The target is the acyl carrier protein of an unclassified Thioalkalivibrio.

Target sequence: MSLQQDVLDMLEAELELGGRTRGFDADTRLMGDVPELDSMAVAYVVAAMEDRFDIRIEHDEVCAELFATVGSLVAFVEAKQAENR

Starting minibinder: PEEFEERLEELEEAIDILAEEGDEYDRGLISLLQEVLEELEEMFEVIEEEEDPEEKRYLQKLLKKKIRQLEELVKRVRRRIRKRKRKRRRRRQ

Predicted complex (target, then binder):
Amino acid sequence: MSLQQDVLDMLEAELELGGRTRGFDADTRLMGDVPELDSMAVAYVVAAMEDRFDIRIEHDEVCAELFATVGSLVAFVEAKQAENR
Amino acid sequence: PEEFEERLEELEEAIDILAEEGDEYDRGLISLLQEVLEELEEMFEVIEEEEDPEEKRYLQKLLKKKIRQLEELVKRVRRRIRKRKRKRRRRRQ
């Protein structure tokens, strides 16, 4: 239903978190606090974001700020989808 | 060790092919694949210099897993690029 839940479902699937996203919210820190989110996982997540949300992510947009929190991911997807109308 | 080197070379070649097959739509993701590959190549070099056999074996197991992960991601990206190009037939855009 919500975009936040869709992002959490994606993270759960791509990072194989075993249900841990049930405790996540917009303030949950990702980069540095979720050990599964390494460079390989970032590439998997970027591919999944483009696929799931039908958006385009430029290389220079893949940065620490994007992956700072669940909320930063959600805001990014929201902004990209708004660009698509 | 020669297995790792061969698989890393095959990955480099596969990613180069994706760069040729893809377009500017795929550029960001292709760059990420290249960065991950570079990290794995560096890890391979570290493993070659590691003197502690228990640490070396641990790192080899880790590298093997990461190579497999990148191989699967490359396949996933390839399928997406080819599916998109087939579906679009392109010119319409």

All structures and effects on binding described here, however reasonable they look, are computed rather than measured.

Round 1 makes the replacement R80→M in the binder's third helix, where the arginine forms salt bridges with target E50 and D51. Predicted affinity is much higher, and this design becomes the current lead. The methionine lies against target A47 and D51, while new salt bridges join binder D26 to target R56 and binder R84 to target E50. A nonpolar side chain probably suits the surface around A47, and the rearranged charges may also help.

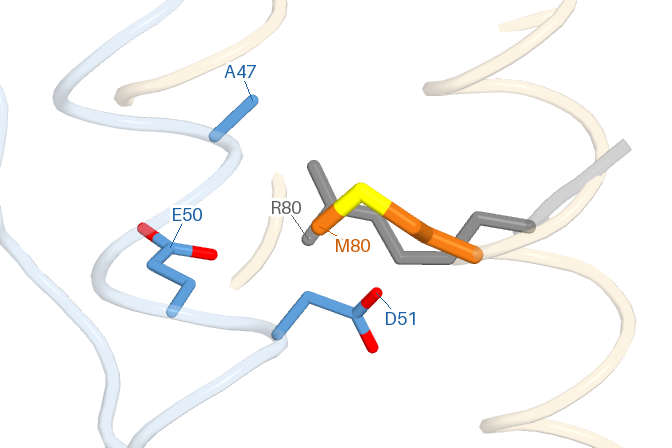
R80→M beside target A47, E50 and D51, with the old side chain in gray, the new one in orange and target residues in blue. Throughout, dashed lines are the polar contacts of just the one model drawn; the text counts only contacts that most of the models share.

Round 2 combines S31→K/K83→R/R92→N. Binder S31 touches target H59, K83 pairs with target D51, and R92 has no lasting contact. The modelled interaction gets stronger, and all three replacements are kept. K31 and R83 retain the same partners, and binder L32 and E35 gain packing against H59. A snugger fit around that histidine may contribute, though no single replacement can be credited.

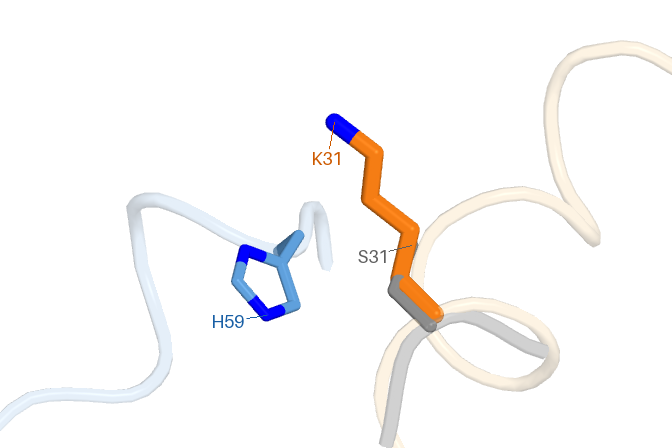
S31→K beside target H59.

Round 3 tests M43→L/E48→K, at two binder helix 2 positions that do not engage the target. Predicted affinity is essentially unchanged, and the current lead stays. Neither new side chain makes a steady contact, which probably explains the indifference.

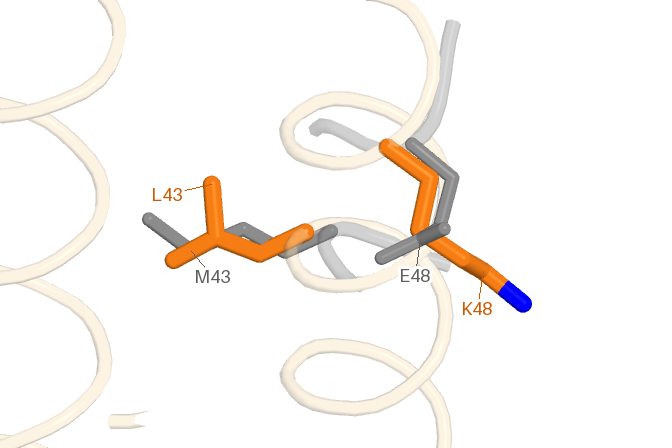
M43→L/E48→K, with no target residue near enough to draw.

In round 4, R27→Y/L40→R/Q69→N, binder R27 has no target partner, L40 grazes target M40, and Q69 rests on M40 and makes a backbone hydrogen bond with target Y44. The variant is expected to be a much weaker binder. The shorter N69 keeps the hydrogen bond but loses M40, R40 brings a charge near that methionine, and binder D23 and D26 lose their salt bridges to target R56. Disturbing the nonpolar contact around M40 is one plausible cause.

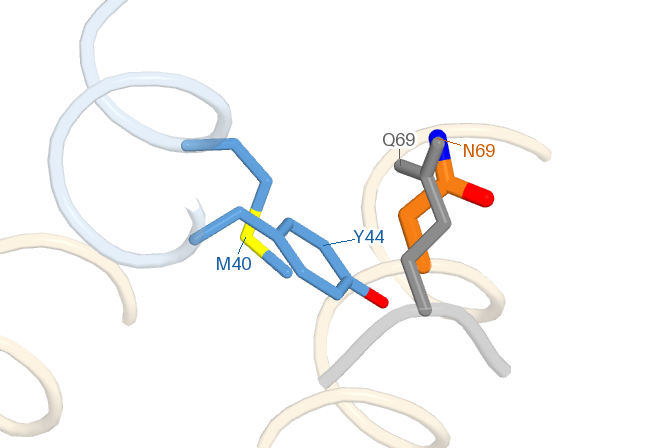
Q69→N beside target M40 and Y44.

Round 5 makes only L73→M, in helix 3, where the leucine sits against target A43 and Y44 and has a backbone hydrogen bond with Y44. This is predicted to impair binding severely. The methionine touches both residues and also target A47, but the hydrogen bond disappears, as do binder R76's contact with Y44 and binder D23's bridge to target R56. The site seems to prefer branched leucine to a longer, more flexible chain.

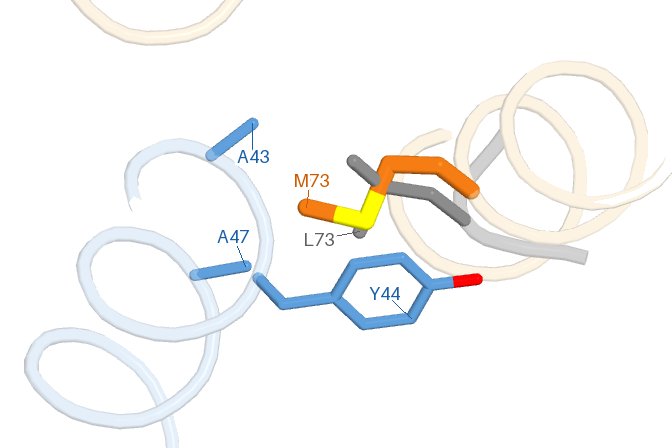
L73→M among target A43, Y44 and A47.

Round 6 introduces P1→S/Y25→G. The binder's terminal proline has no target partner, while Y25, in helix 2, leans on target R56. Predicted affinity is higher, and both replacements join the current lead. S1 makes no steady contact, G25 only brushes target E50 and R56, and binder L73 loses its hydrogen bond to target Y44, so that bond appears dispensable. The contacts do not explain the gain, although removing the ring might relieve crowding near R56.

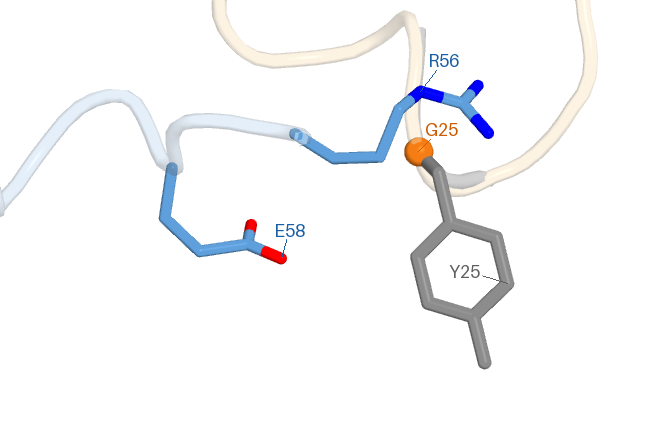
Y25→G near target R56 and E58.

Round 7 places R83→D/K87→P in helix 3, where R83 pairs with target D51 and K87 has no partner. The combination is predicted to be harmless but is not adopted. Neither new residue engages the target, suggesting that the D51 salt bridge adds little.

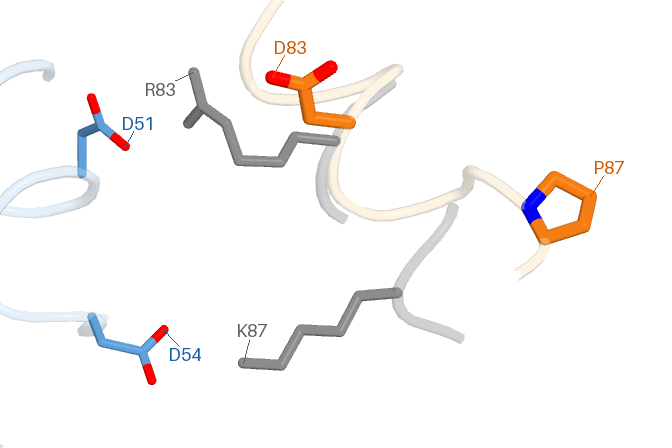
R83→D/K87→P near target D51 and D54.

Round 8 tries D26→E/K66→M/R84→V. Binder D26 pairs with target R56 near the like-charged E50, K66 pairs with target D38, and R84 lies against R56 despite their shared charge. The modelled interaction gets weaker. E26 still bridges to R56, but binder D23 no longer does, and M66 and V84 merely skim target M40 and R56, respectively. Losing the charge pair with D38 is a reasonable suspect, though it is not tested alone.

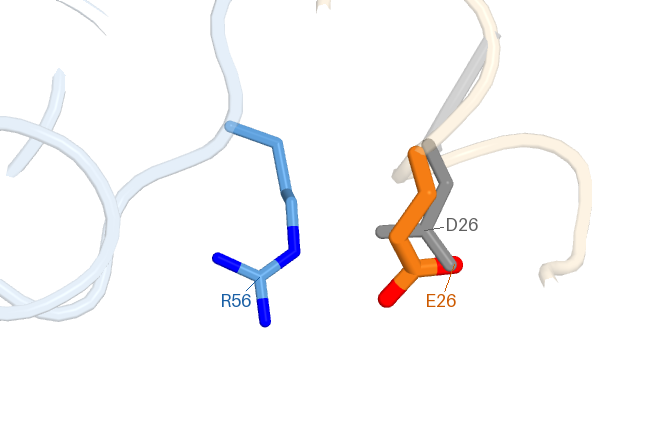
D26→E beside target R56.

Round 9, D26→N/K31→R/R84→Q, alters the same two neighbours of target R56, along with the lysine resting on target H59. Predicted affinity holds about level, so the current lead is retained. N26 gives up the salt bridge, R31 stays on H59, and Q84 hydrogen-bonds to R56. Removing attraction and repulsion together may roughly cancel out.

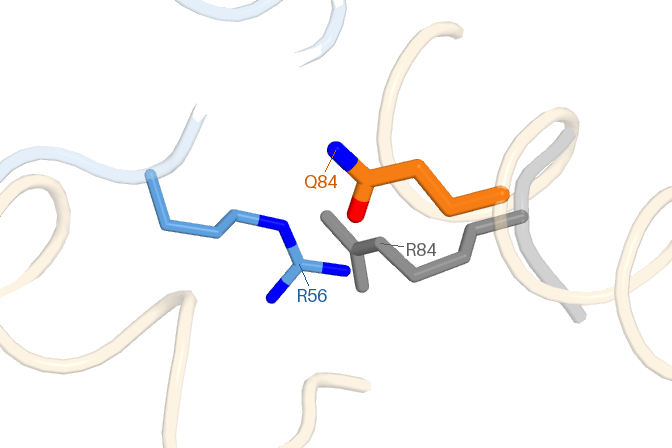
R84→Q beside target R56.

In round 10, E2→G/R84→H changes a helix 1 glutamate without target contacts and the arginine next to target R56. The variant is expected to bind about equally well and is not carried forward. H84 touches and hydrogen-bonds to R56, and binder M80 gains contact with target E50. Position 84 apparently accepts several polar side chains.

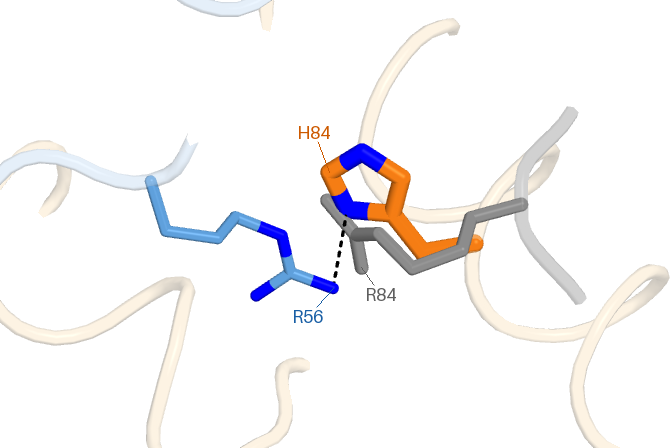
R84→H beside target R56.

Round 11 makes D23→E/L29→F/R83→P. Binder D23, in a loop, pairs with target R56, L29 in helix 2 covers target A47, and R83 pairs with target D51. The set is predicted to be harmful. E23 keeps its bridge, F29 reaches A47 and target E50, and P83 loses D51. Binder D26 trades its R56 bridge for a backbone hydrogen bond with target H59, while binder E35 loses its bond to H59. The bulky ring may shift helix 2, and proline may distort helix 3.

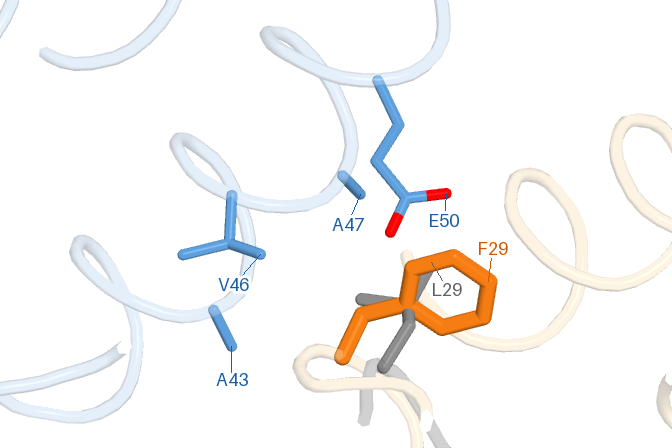
L29→F among target A43, V46, A47 and E50.

Round 12 examines M43→L/Q69→D/V74→I. Of these binder residues, only Q69 meets the target, at M40 and Y44. The modelled interaction is about as strong as before, leaving the current lead in place. D69 preserves both contacts, and L43 and I74 make none. A shorter side chain at 69 thus seems tolerable, and shortening alone is unlikely to explain round 4.

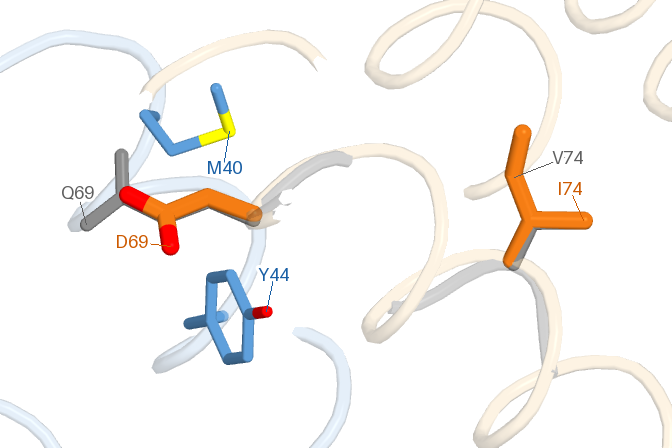
Q69→D/V74→I near target M40 and Y44.

Round 13 applies D26→L/R83→E to the binder's salt-bridge partners of target R56 and D51, respectively. Predicted affinity is lower. Both bridges vanish, L26 hardly reaches target E50, and binder R84 no longer rests on R56. Each bridge is lost without evident cost in an earlier round, so the cause may be their joint loss, or a leucine placed among charged residues.

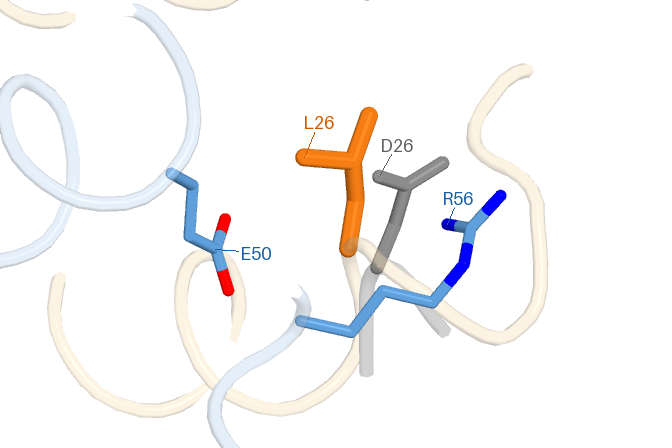
D26→L near target E50 and R56.

Round 14 brings together D26→N/L29→F/L70→M, whose original side chains contact target R56, A47 and M40, respectively. The modelled interaction gets much weaker. N26 has only a glancing contact with R56, F29 leaves A47 for target E50, M70 remains on M40, and binder R76 comes off target Y44. Since N26 is tolerated in round 9, the altered nonpolar side chains are the likelier cause.

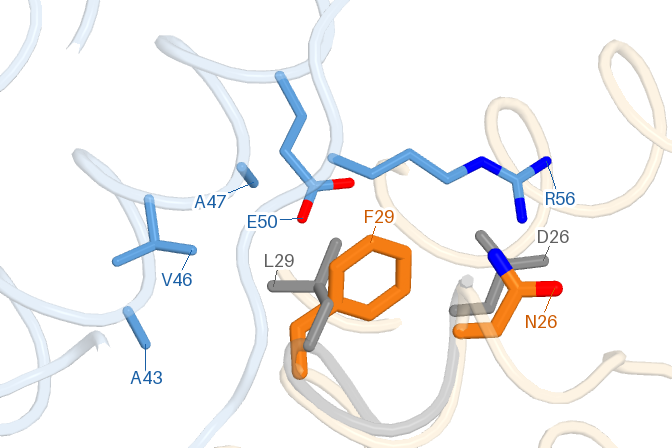
L29→F/D26→N with target A43, V46, A47, E50 and R56.

Round 15 pairs L29→F/K31→L, at binder positions facing target A47 and H59. Together they are predicted to impair binding. F29 spreads over target A43, V46 and A47, and L31 stays on H59, but binder L32 loses target V62. Every variant carrying F29 fares worse, which suggests that the ring is too large, although it never appears alone.

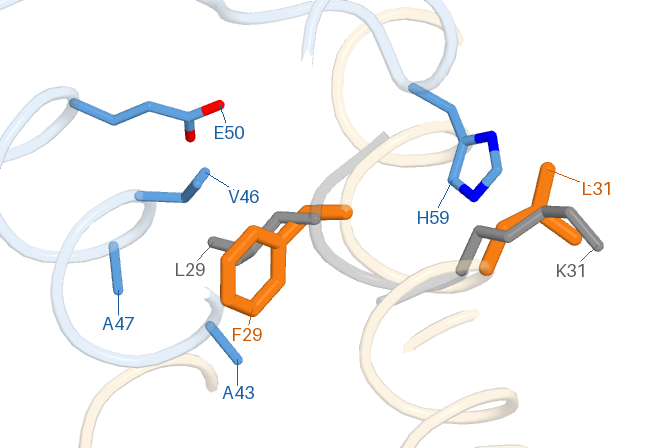
L29→F/K31→L with target A43, V46, A47, E50 and H59.

Round 16 makes E35→S in helix 2, where the glutamate touches and hydrogen-bonds to target H59. Predicted affinity hardly moves, and the replacement is not kept. The serine has no lasting target contact, so the glutamate's interaction with H59 probably contributes little.

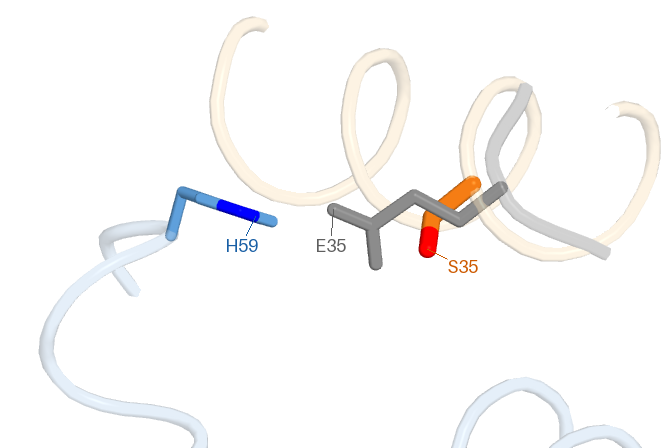
E35→S near target H59.

The best design overall carries P1→S/Y25→G/S31→K/R80→M/K83→R/R92→N, from rounds 1, 2 and 6, and is expected to be a much stronger binder than the starting design.

Final sequence: SEEFEERLEELEEAIDILAEEGDEGDRGLIKLLQEVLEELEEMFEVIEEEEDPEEKRYLQKLLKKKIRQLEELVKRVRRMIRRRKRKRRRRNQ

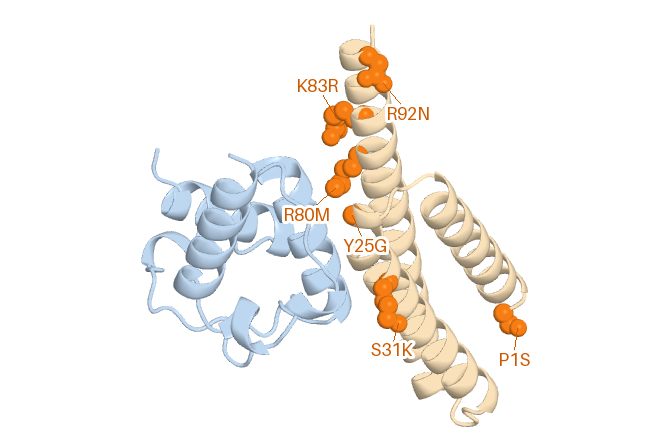
The final complex, with the target in pale blue, the binder in pale orange and side chains that differ from the start as orange spheres.

The predictions favor a binder whose helices 2 and 3 cover the target's nonpolar surface at M40, A43, Y44, V46, A47 and V62 with moderately sized hydrophobic side chains: leucine at 29, 32, 70 and 73, valine at 36 and methionine at 80. The clearest evidence is for methionine over arginine at 80 and leucine over methionine at 73. Around this core, the favored design pairs binder K66 with target D38, binder R76 with target E14, and binder D23 and D26 with target R56. It also has glycine at 25 and a long basic side chain at 31, though neither is tested alone. Binder positions 35, 69, 83 and 84 each accept at least one other polar residue. The predictions argue against methionine at 73 and, less certainly because the replacements come in groups, against phenylalanine at 29, arginine at 40, and nonpolar residues in place of the charges at 26 and 66.